# Nanobody designs against S-adenosylmethionine decarboxylase proenzyme

The target was S-adenosylmethionine decarboxylase proenzyme from a Dehalococcoidia bacterium.

Target sequence: MHLAIDGYGADSAKLSDETLVFRFLDEYPNVIGMTKVAAPQVYSYTGKVPDDWGVSGFVIIAESHISVHTFPDKGYLNIDIFSCNDFDISTSLDDVKAAFGVKGEVKTWTMDRSFDHATPREAYAGMVRERVFLSTARGSGDA

Starting nanobody, numbered sequentially rather than by an antibody scheme: EVQLVESGGGLVQAGGSLRLSCVASGITDELLWMAWYRQPPGNERDWVATILARRTYYADSVKGRFTVSRDNAKNTLYLQMNSLEPEDTATYYCWDGDNNIWGQGTLVTVSS

Predicted complex (target, then binder):
């Protein structure tokens, strides 16, 4: 299962905090029933333009991963949660919003990337159902 | 200003139980991300248990033995530790993830 999250209106102080990103990546594999292969790797990055900076990190989980990229000046982050096991998408979305203080819009994409679907039709139907569910559950703080 | 004060540490025999408390002060909003960490002697700080929003999460080494809970009326985070083992010996720290603030720690020693 793969959940991608774009979060807007996030807490700038949290987004710039390497320790907070590390703590999320260190704790969250257990939350989704996965075991880390190694400790998370977290880096502060400064790009070529003034507001292109933030914290980037990832953790490897068997043949899977979690990644976080933050953009504090933009109040924006993106997170990928890719697990070979299923996990509760709406719970993970709520956890991410709480952890990083996401108060604005949230865009989500879900895909069932398991190796064992009975047919391509079933794989597509599962992906469509999850996308529709998450679209209705996304945070809408924009006004 | 947010401050965290842990208490309830001490010496306990293996198989025993202990309850730690972390009192938060200076809070203006509900804390959404709080956790317990521990630092065994001569080692790095390890994650123990977390409350994120209203959900609880545990490290594999403590699942089934430790329970984290919160009393919002008292702004207090608890860690109930049962079936303690000598390897649980550590200084236990409360962490506030919303403000990135640590407490001073409380020492737990488990004797065989």
């Amino acid at each position: 299962m793969h959940l991608a999250i774009d979060g807007y209106g996030a807490d700038s102080a949290k987004l710039s905090d390497e320790t907070l990103v590390f703590r999320f990546l260190d704790e969250y594999p257990n939350v989704i029933g996965m075991t880390k292969v190694a400790a998370p790797q977290v880096y502060s990055y400064t790009g070529k333009v003034p507001d292109d900076w933030g914290v980037s990190g990832f953790v490897i989980i068997a043949e899977s991963h979690i990644s976080v990229h933050t953009f504090p000046d933009k109040g924006y982050l993106n997170i990928d949660i890719f697990s070979c096991n299923d996990f509760d998408i709406s719970t993970s979305l709520d956890d991410v919003k709480a952890a990083f203080g996401v108060k604005g819009e949230v865009k989500t994409w879900t895909m069932d990337r398991s190796f064992d679907h009975a047919t391509p039709r079933e794989a597509y139907a599962g992906m469509v159902r999850e996308r529709v569910f998450l679209s209705t559950a996304r945070g809408s703080g924009d006004a | 200003e947010v401050q965290l004060v842990e208490s309830g540490g001490g010496l306990v025999q293996a198989g025993g139980s202990l309850r730690l408390s972390c009192v938060a002060s200076g809070i203006t909003d509900e804390l959404l991300w709080m956790a317990w960490y521990r630092q065994p002697p001569g080692n790095e700080r390890d994650w123990v248990a977390t409350i994120l929003a209203r959900r609880t999460y545990y490290a594999d080494s403590v699942k089934g033995r430790f329970t984290v809970s919160r009393d919002n009326a008292k702004n207090t985070l608890y860690l109930q530790m049962n079936s303690l083992e000598p390897e649980d010996t550590a200084t236990y720290y409360c962490w506030d993830g919303d403000n990135n603030i640590w407490g001073q720690g409380t020492l737990v020693t488990v004797s065989s």

All structures and effects on binding described here were computational predictions, not measurements.

## CDR2 and CDR3 contacts

The first design, R55H/D98F, had higher predicted affinity than the starting nanobody and became the working design. In CDR2, His55 kept the arginine's contact with target Thr91 and added a hydrogen bond to target Asp94. In CDR3, Phe98 gave up a salt bridge to target Lys14, but lay against the target's Lys14, Leu20 and Ala99 and formed a backbone hydrogen bond to its Arg23. Neither change could be credited alone.

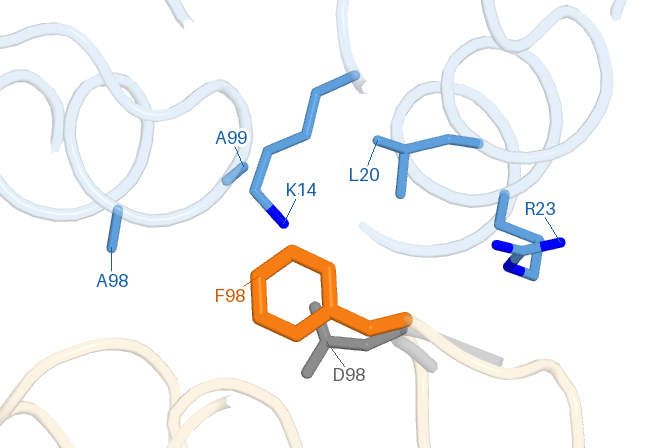
D98F near target Lys14, Leu20, Arg23 and Ala99, with the old binder overlaid on the new pose (old side chain gray, new orange, target blue). Throughout, dashed lines are the polar contacts of just the one model drawn; a bond that most other predictions lack is treated as absent in the text.

H55N/F98N lowered predicted affinity. Asn55 exchanged the bond to target Asp94 for bonds to the target's Asp95 and Thr91 backbone, while Asn98 retained only the backbone bond to target Arg23. Either change could have caused the decline.

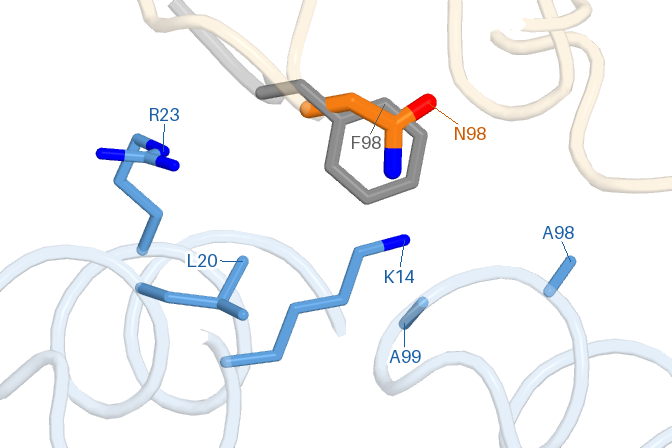
F98N beside target Lys14, Leu20, Arg23 and Ala99.

T50H, in CDR2, was predicted to destabilize the complex greatly. Thr50 had grazed target Glu27, whereas histidine rested against target Val31. The ring may have been too bulky for this site, although no contacts were lost elsewhere.

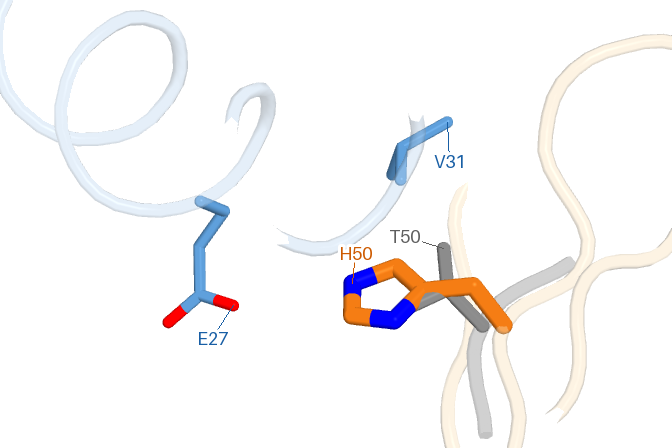
T50H with target Glu27 and Val31.

With L52I/Y57L, also in CDR2, predicted affinity was much lower. Leu52 had contacted target Tyr28 and Asp95, and Tyr57 had covered target Val31, Thr91 and Asp95, hydrogen-bonding to the last. The variant could not be placed reliably. Leucine cannot supply the tyrosine's hydrogen bond, but altered branching at position 52 may also have mattered.

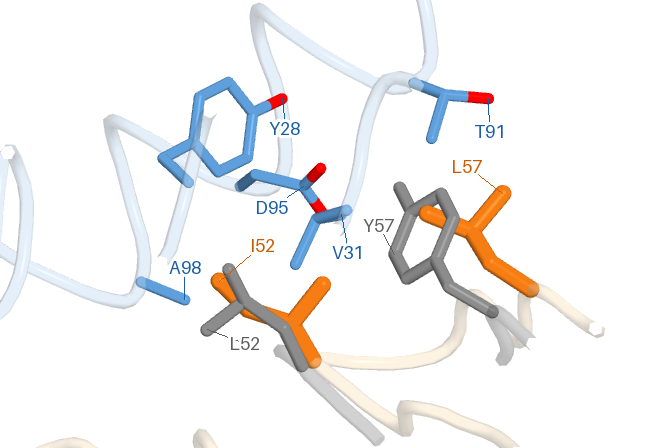
L52I/Y57L near target Tyr28, Val31, Thr91 and Asp95.

## CDR1 position 33

W33K was predicted to destabilize the complex severely. Binder Trp33 had sat against the helical target residues Leu20, Arg23, Phe24 and Glu27, and with lysine no dependable binding pose emerged. A flexible, charged chain was probably a poor substitute for a broad ring on this partly nonpolar surface.

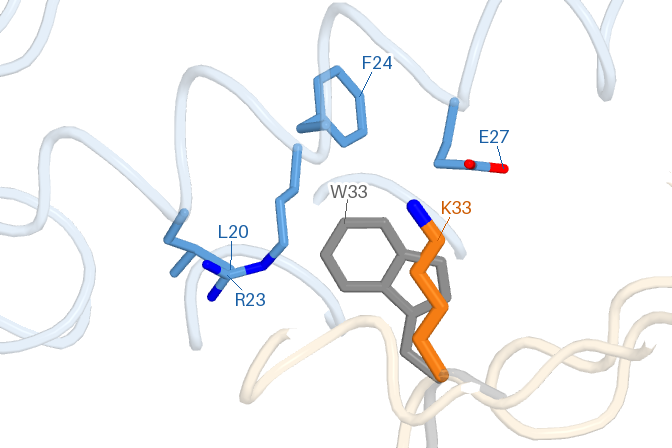
W33K overlaid on the earlier design's pose, with target Leu20, Arg23, Phe24 and Glu27.

W33I also gave much lower predicted affinity, leaving the binder's placement uncertain. Isoleucine is nonpolar but smaller, suggesting that hydrophobicity alone could not replace the tryptophan's reach across this patch.

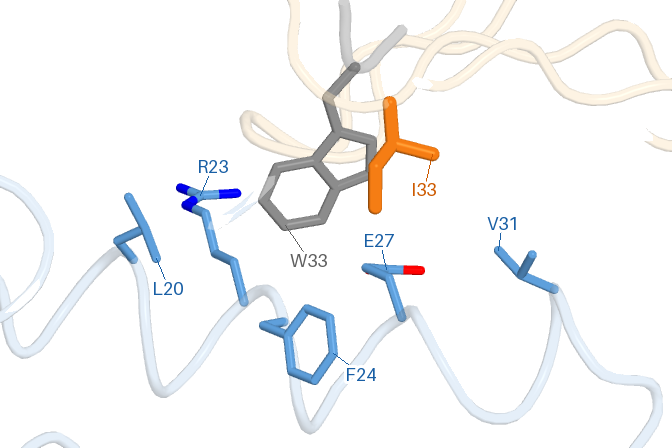
W33I among target Leu20, Arg23, Phe24, Glu27 and Val31.

W33F/F98D sharply reduced predicted affinity. The design put a smaller aromatic ring at position 33 and restored the starting aspartate at 98, and it yielded no reliable pose. Phenylalanine may have covered too little of the tryptophan's site, but its effect could not be separated from the reversion.

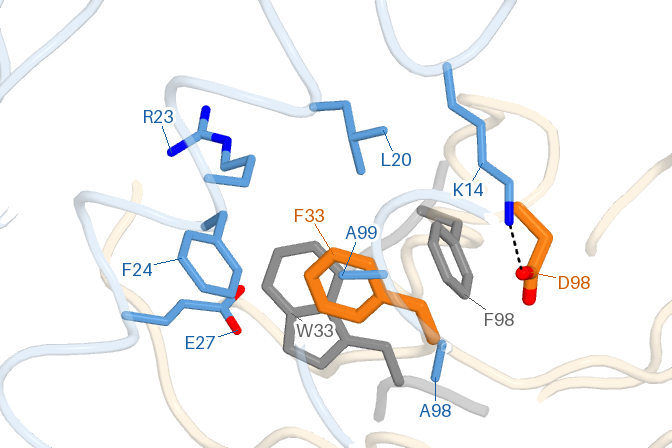
W33F/F98D with target Lys14, Leu20, Arg23, Phe24 and Glu27.

## Around target Asp94, Asp95 and Arg23

H55G was predicted to be strongly destabilizing. It removed the CDR2 side chain that had touched target Thr91 and hydrogen-bonded to target Asp94, and the pose became uncertain. The loss of that side chain, or the loop flexibility that glycine brings, could have been responsible.

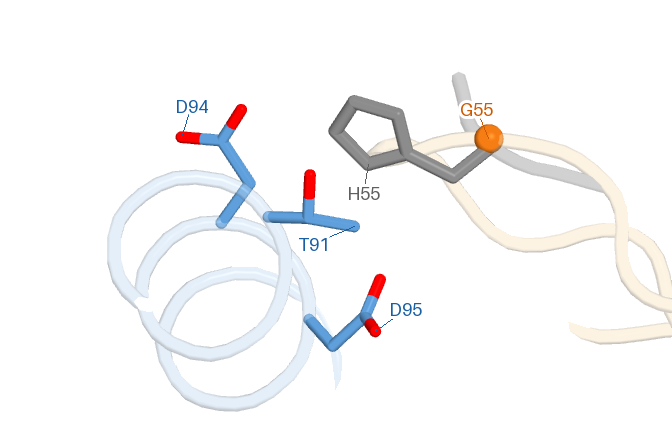
H55G overlaid on the earlier design's pose, beside target Thr91, Asp94 and Asp95.

Y57H/N100E left predicted affinity about the same and was not carried forward. His57 preserved the contact with target Val31 and the hydrogen bond to target Asp95, but no longer reached target Thr91. In CDR3, Glu100 added a salt bridge to the existing contact with target Arg23, while binder Trp33 and Leu52 lost some packing. Gains and losses may have cancelled.

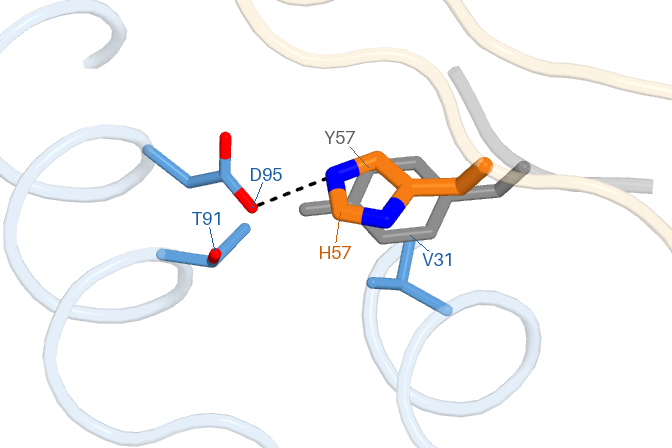
Y57H with target Val31, Thr91 and Asp95.

## The CDR3 loop

For G97D, predicted affinity was far lower. Asp97 kept the glycine's backbone hydrogen bond to target Arg23 and added a salt bridge to it. However, binder Trp33 lost contact with target Leu20 and Arg23 while gaining target Ala99, and binder Phe98 lost its backbone bond. The new charge pair apparently came at the expense of neighboring interactions.

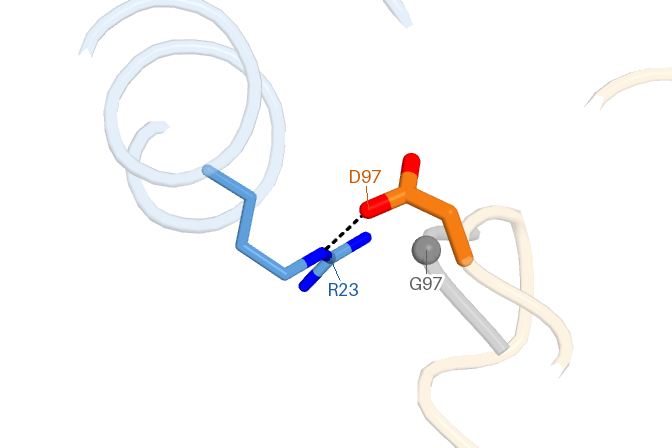
G97D beside target Arg23.

F98W was predicted to destabilize the complex. Tryptophan maintained the contacts with target Lys14 and Arg23 and bonded to the backbone of target Ala98, but lost target Leu20 and Ala99. The larger ring may have fitted this site less comfortably.

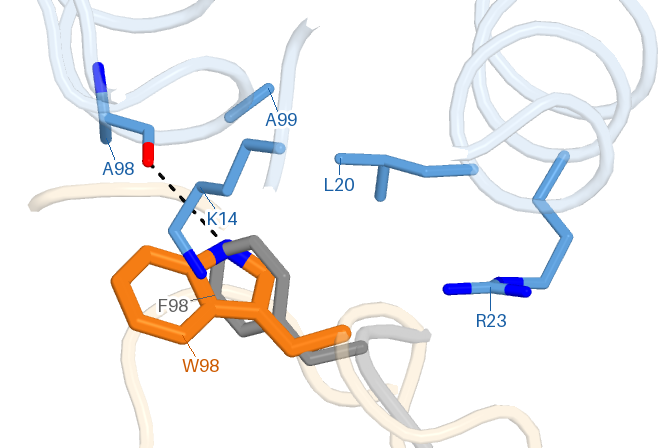
F98W near target Lys14, Leu20, Arg23, Ala98 and Ala99.

G97A raised predicted affinity and joined R55H/D98F in the working design. The backbone hydrogen bond to target Arg23 persisted, and binder Trp33 gained contact with target Ala99. A methyl group may have restrained the loop without the disturbance seen with aspartate.

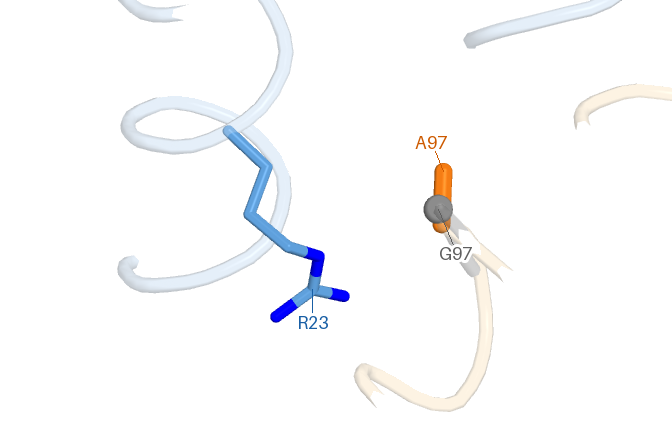
G97A beside target Arg23.

On this background, F98G made no appreciable difference to predicted affinity, so Phe98 stayed. Glycine kept the backbone bond to target Arg23 but gave up the packing against target Lys14, Leu20 and Ala99. The contacts did not explain this tolerance, which suggested that the ring was dispensable here.

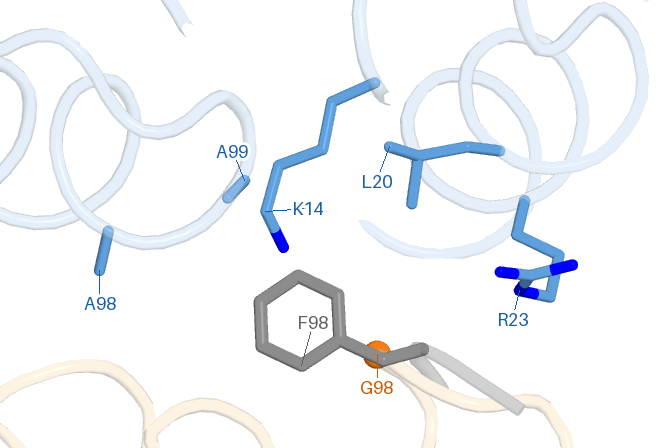
F98G with target Lys14, Leu20, Arg23 and Ala99.

W95S was predicted to stabilize the complex and was adopted into the working design. Binder Trp95 had lain against target Arg23 and Glu27, whereas serine hydrogen-bonded to that arginine. Binder Trp47 and Thr50 gained packing against target Glu27 and Val31, respectively, and binder Ala97 traded its backbone bond to target Arg23 for packing. Binder Leu52 and Ala53 lost contact with target Tyr28 and Asp94, respectively. Removing the bulky ring may have let the nanobody settle differently against the helix.

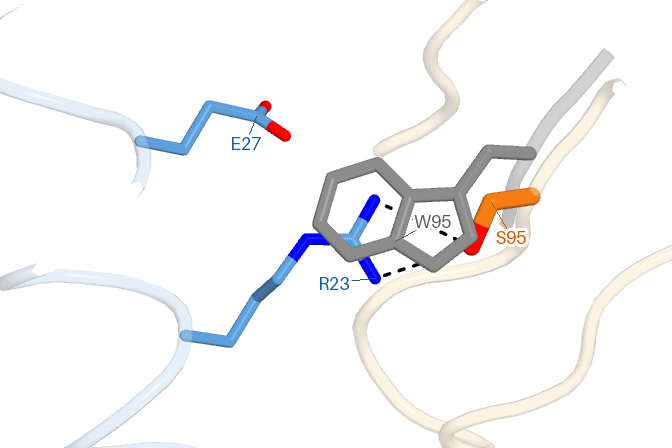
W95S with target Arg23 and Glu27.

## The CDR2 face

Y57K lowered predicted affinity. Lysine still touched target Val31 but lost target Thr91 and Asp95, forming no salt bridge despite its positive charge. New packing by binder Leu52 and His55 did not compensate. Together with the histidine and leucine variants, this suggested a preference for a ring able to hydrogen-bond to target Asp95.

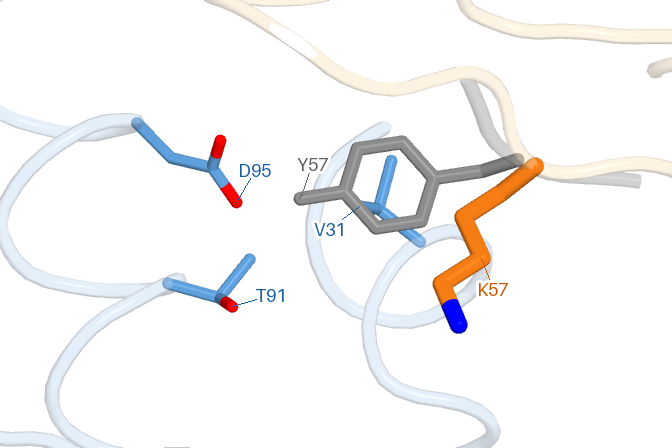
Y57K near target Val31, Thr91 and Asp95.

L52Y/R54Y was predicted to destabilize the complex substantially. Tyr52 added target Tyr28 and Ala99 to the leucine's contact with target Asp95. Tyr54, however, made no consistent contact where arginine had formed a salt bridge with target Asp94, and binder Thr50 lost target Val31. The missing charge pair, crowding at position 52, or both may have outweighed the added packing.

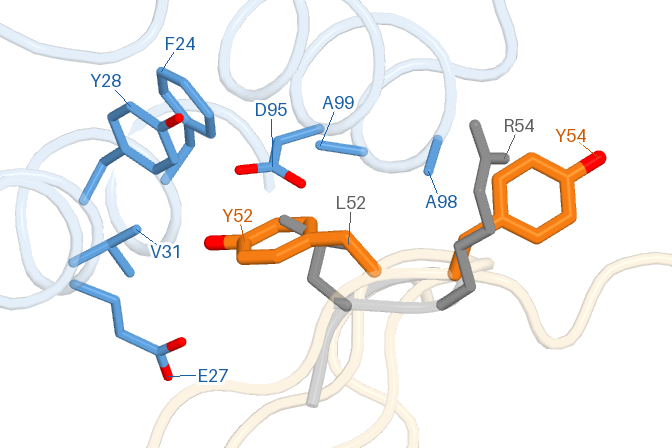
L52Y/R54Y with target Tyr28, Val31, Asp95 and Ala99.

## CDR3 positions 98 and 96

With F98L, predicted affinity was essentially unchanged, and the working design kept Phe98. Leucine contacted target Lys14 and Ala99 but not target Leu20, while binder Trp33 gained packing against target Glu27. As with glycine, the result implied that an aromatic ring was not required.

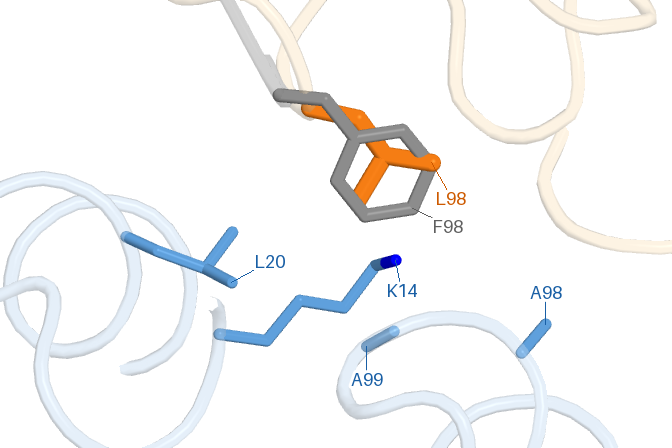
F98L among target Lys14, Leu20, Ala98 and Ala99.

D96Y was predicted neither to stabilize nor to destabilize the complex appreciably, and was not retained. Both side chains only brushed target Arg23, although binder Asn100 gained a hydrogen bond to it. Position 96 probably lay too far toward the margin for this change to matter.

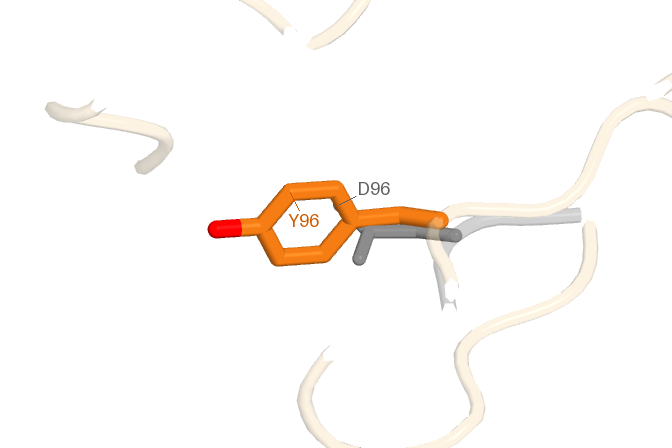
D96Y, with no target residue near enough to be drawn.

## The whole interface

The best design carried R55H/W95S/G97A/D98F. Its predicted affinity was much higher than that of the starting nanobody, and its interface was modelled with confidence.

Final sequence: EVQLVESGGGLVQAGGSLRLSCVASGITDELLWMAWYRQPPGNERDWVATILARHTYYADSVKGRFTVSRDNAKNTLYLQMNSLEPEDTATYYCSDAFNNIWGQGTLVTVSS

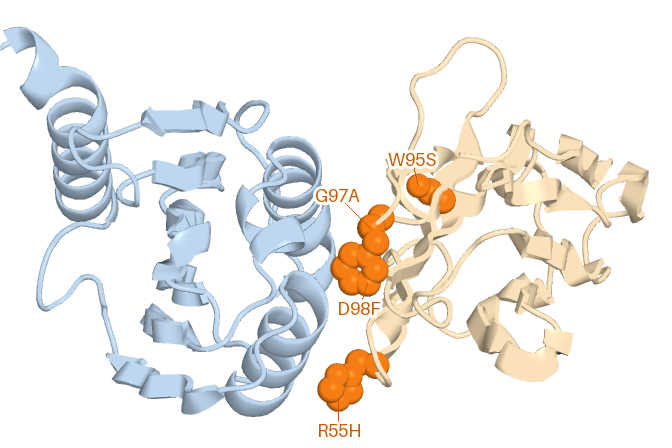
The final complex, with the target pale blue, the binder pale orange and side chains that differ from the start as orange spheres.

The predictions favored a binder with tryptophan at position 33, spread over target Leu20, Arg23, Phe24 and Ala99 and hydrogen-bonded to target Glu27. Binder Tyr37, Trp47 and a compact Thr50 surrounded the same glutamate. Along the target helix bearing Thr91, Asp94 and Asp95, the favored CDR2 combined histidine at 55 with a hydrogen-bonding ring at 57. It also kept a nonpolar Leu52 and a salt-bridging Arg54, though neither was changed alone.

In CDR3, the predictions favored small, uncharged residues facing target Arg23, namely serine at 95 and alanine at 97. Position 96 tolerated tyrosine, and with Ala97 present, position 98 accepted leucine or glycine in place of phenylalanine.

The predictions argued against replacing binder Trp33, and against histidine at 50, glycine at 55, lysine at 57, aspartate at 97 and tryptophan at 95 or 98. An added salt bridge or extra packing did not raise predicted affinity in itself, so each new contact had to be weighed against what its neighbors lost.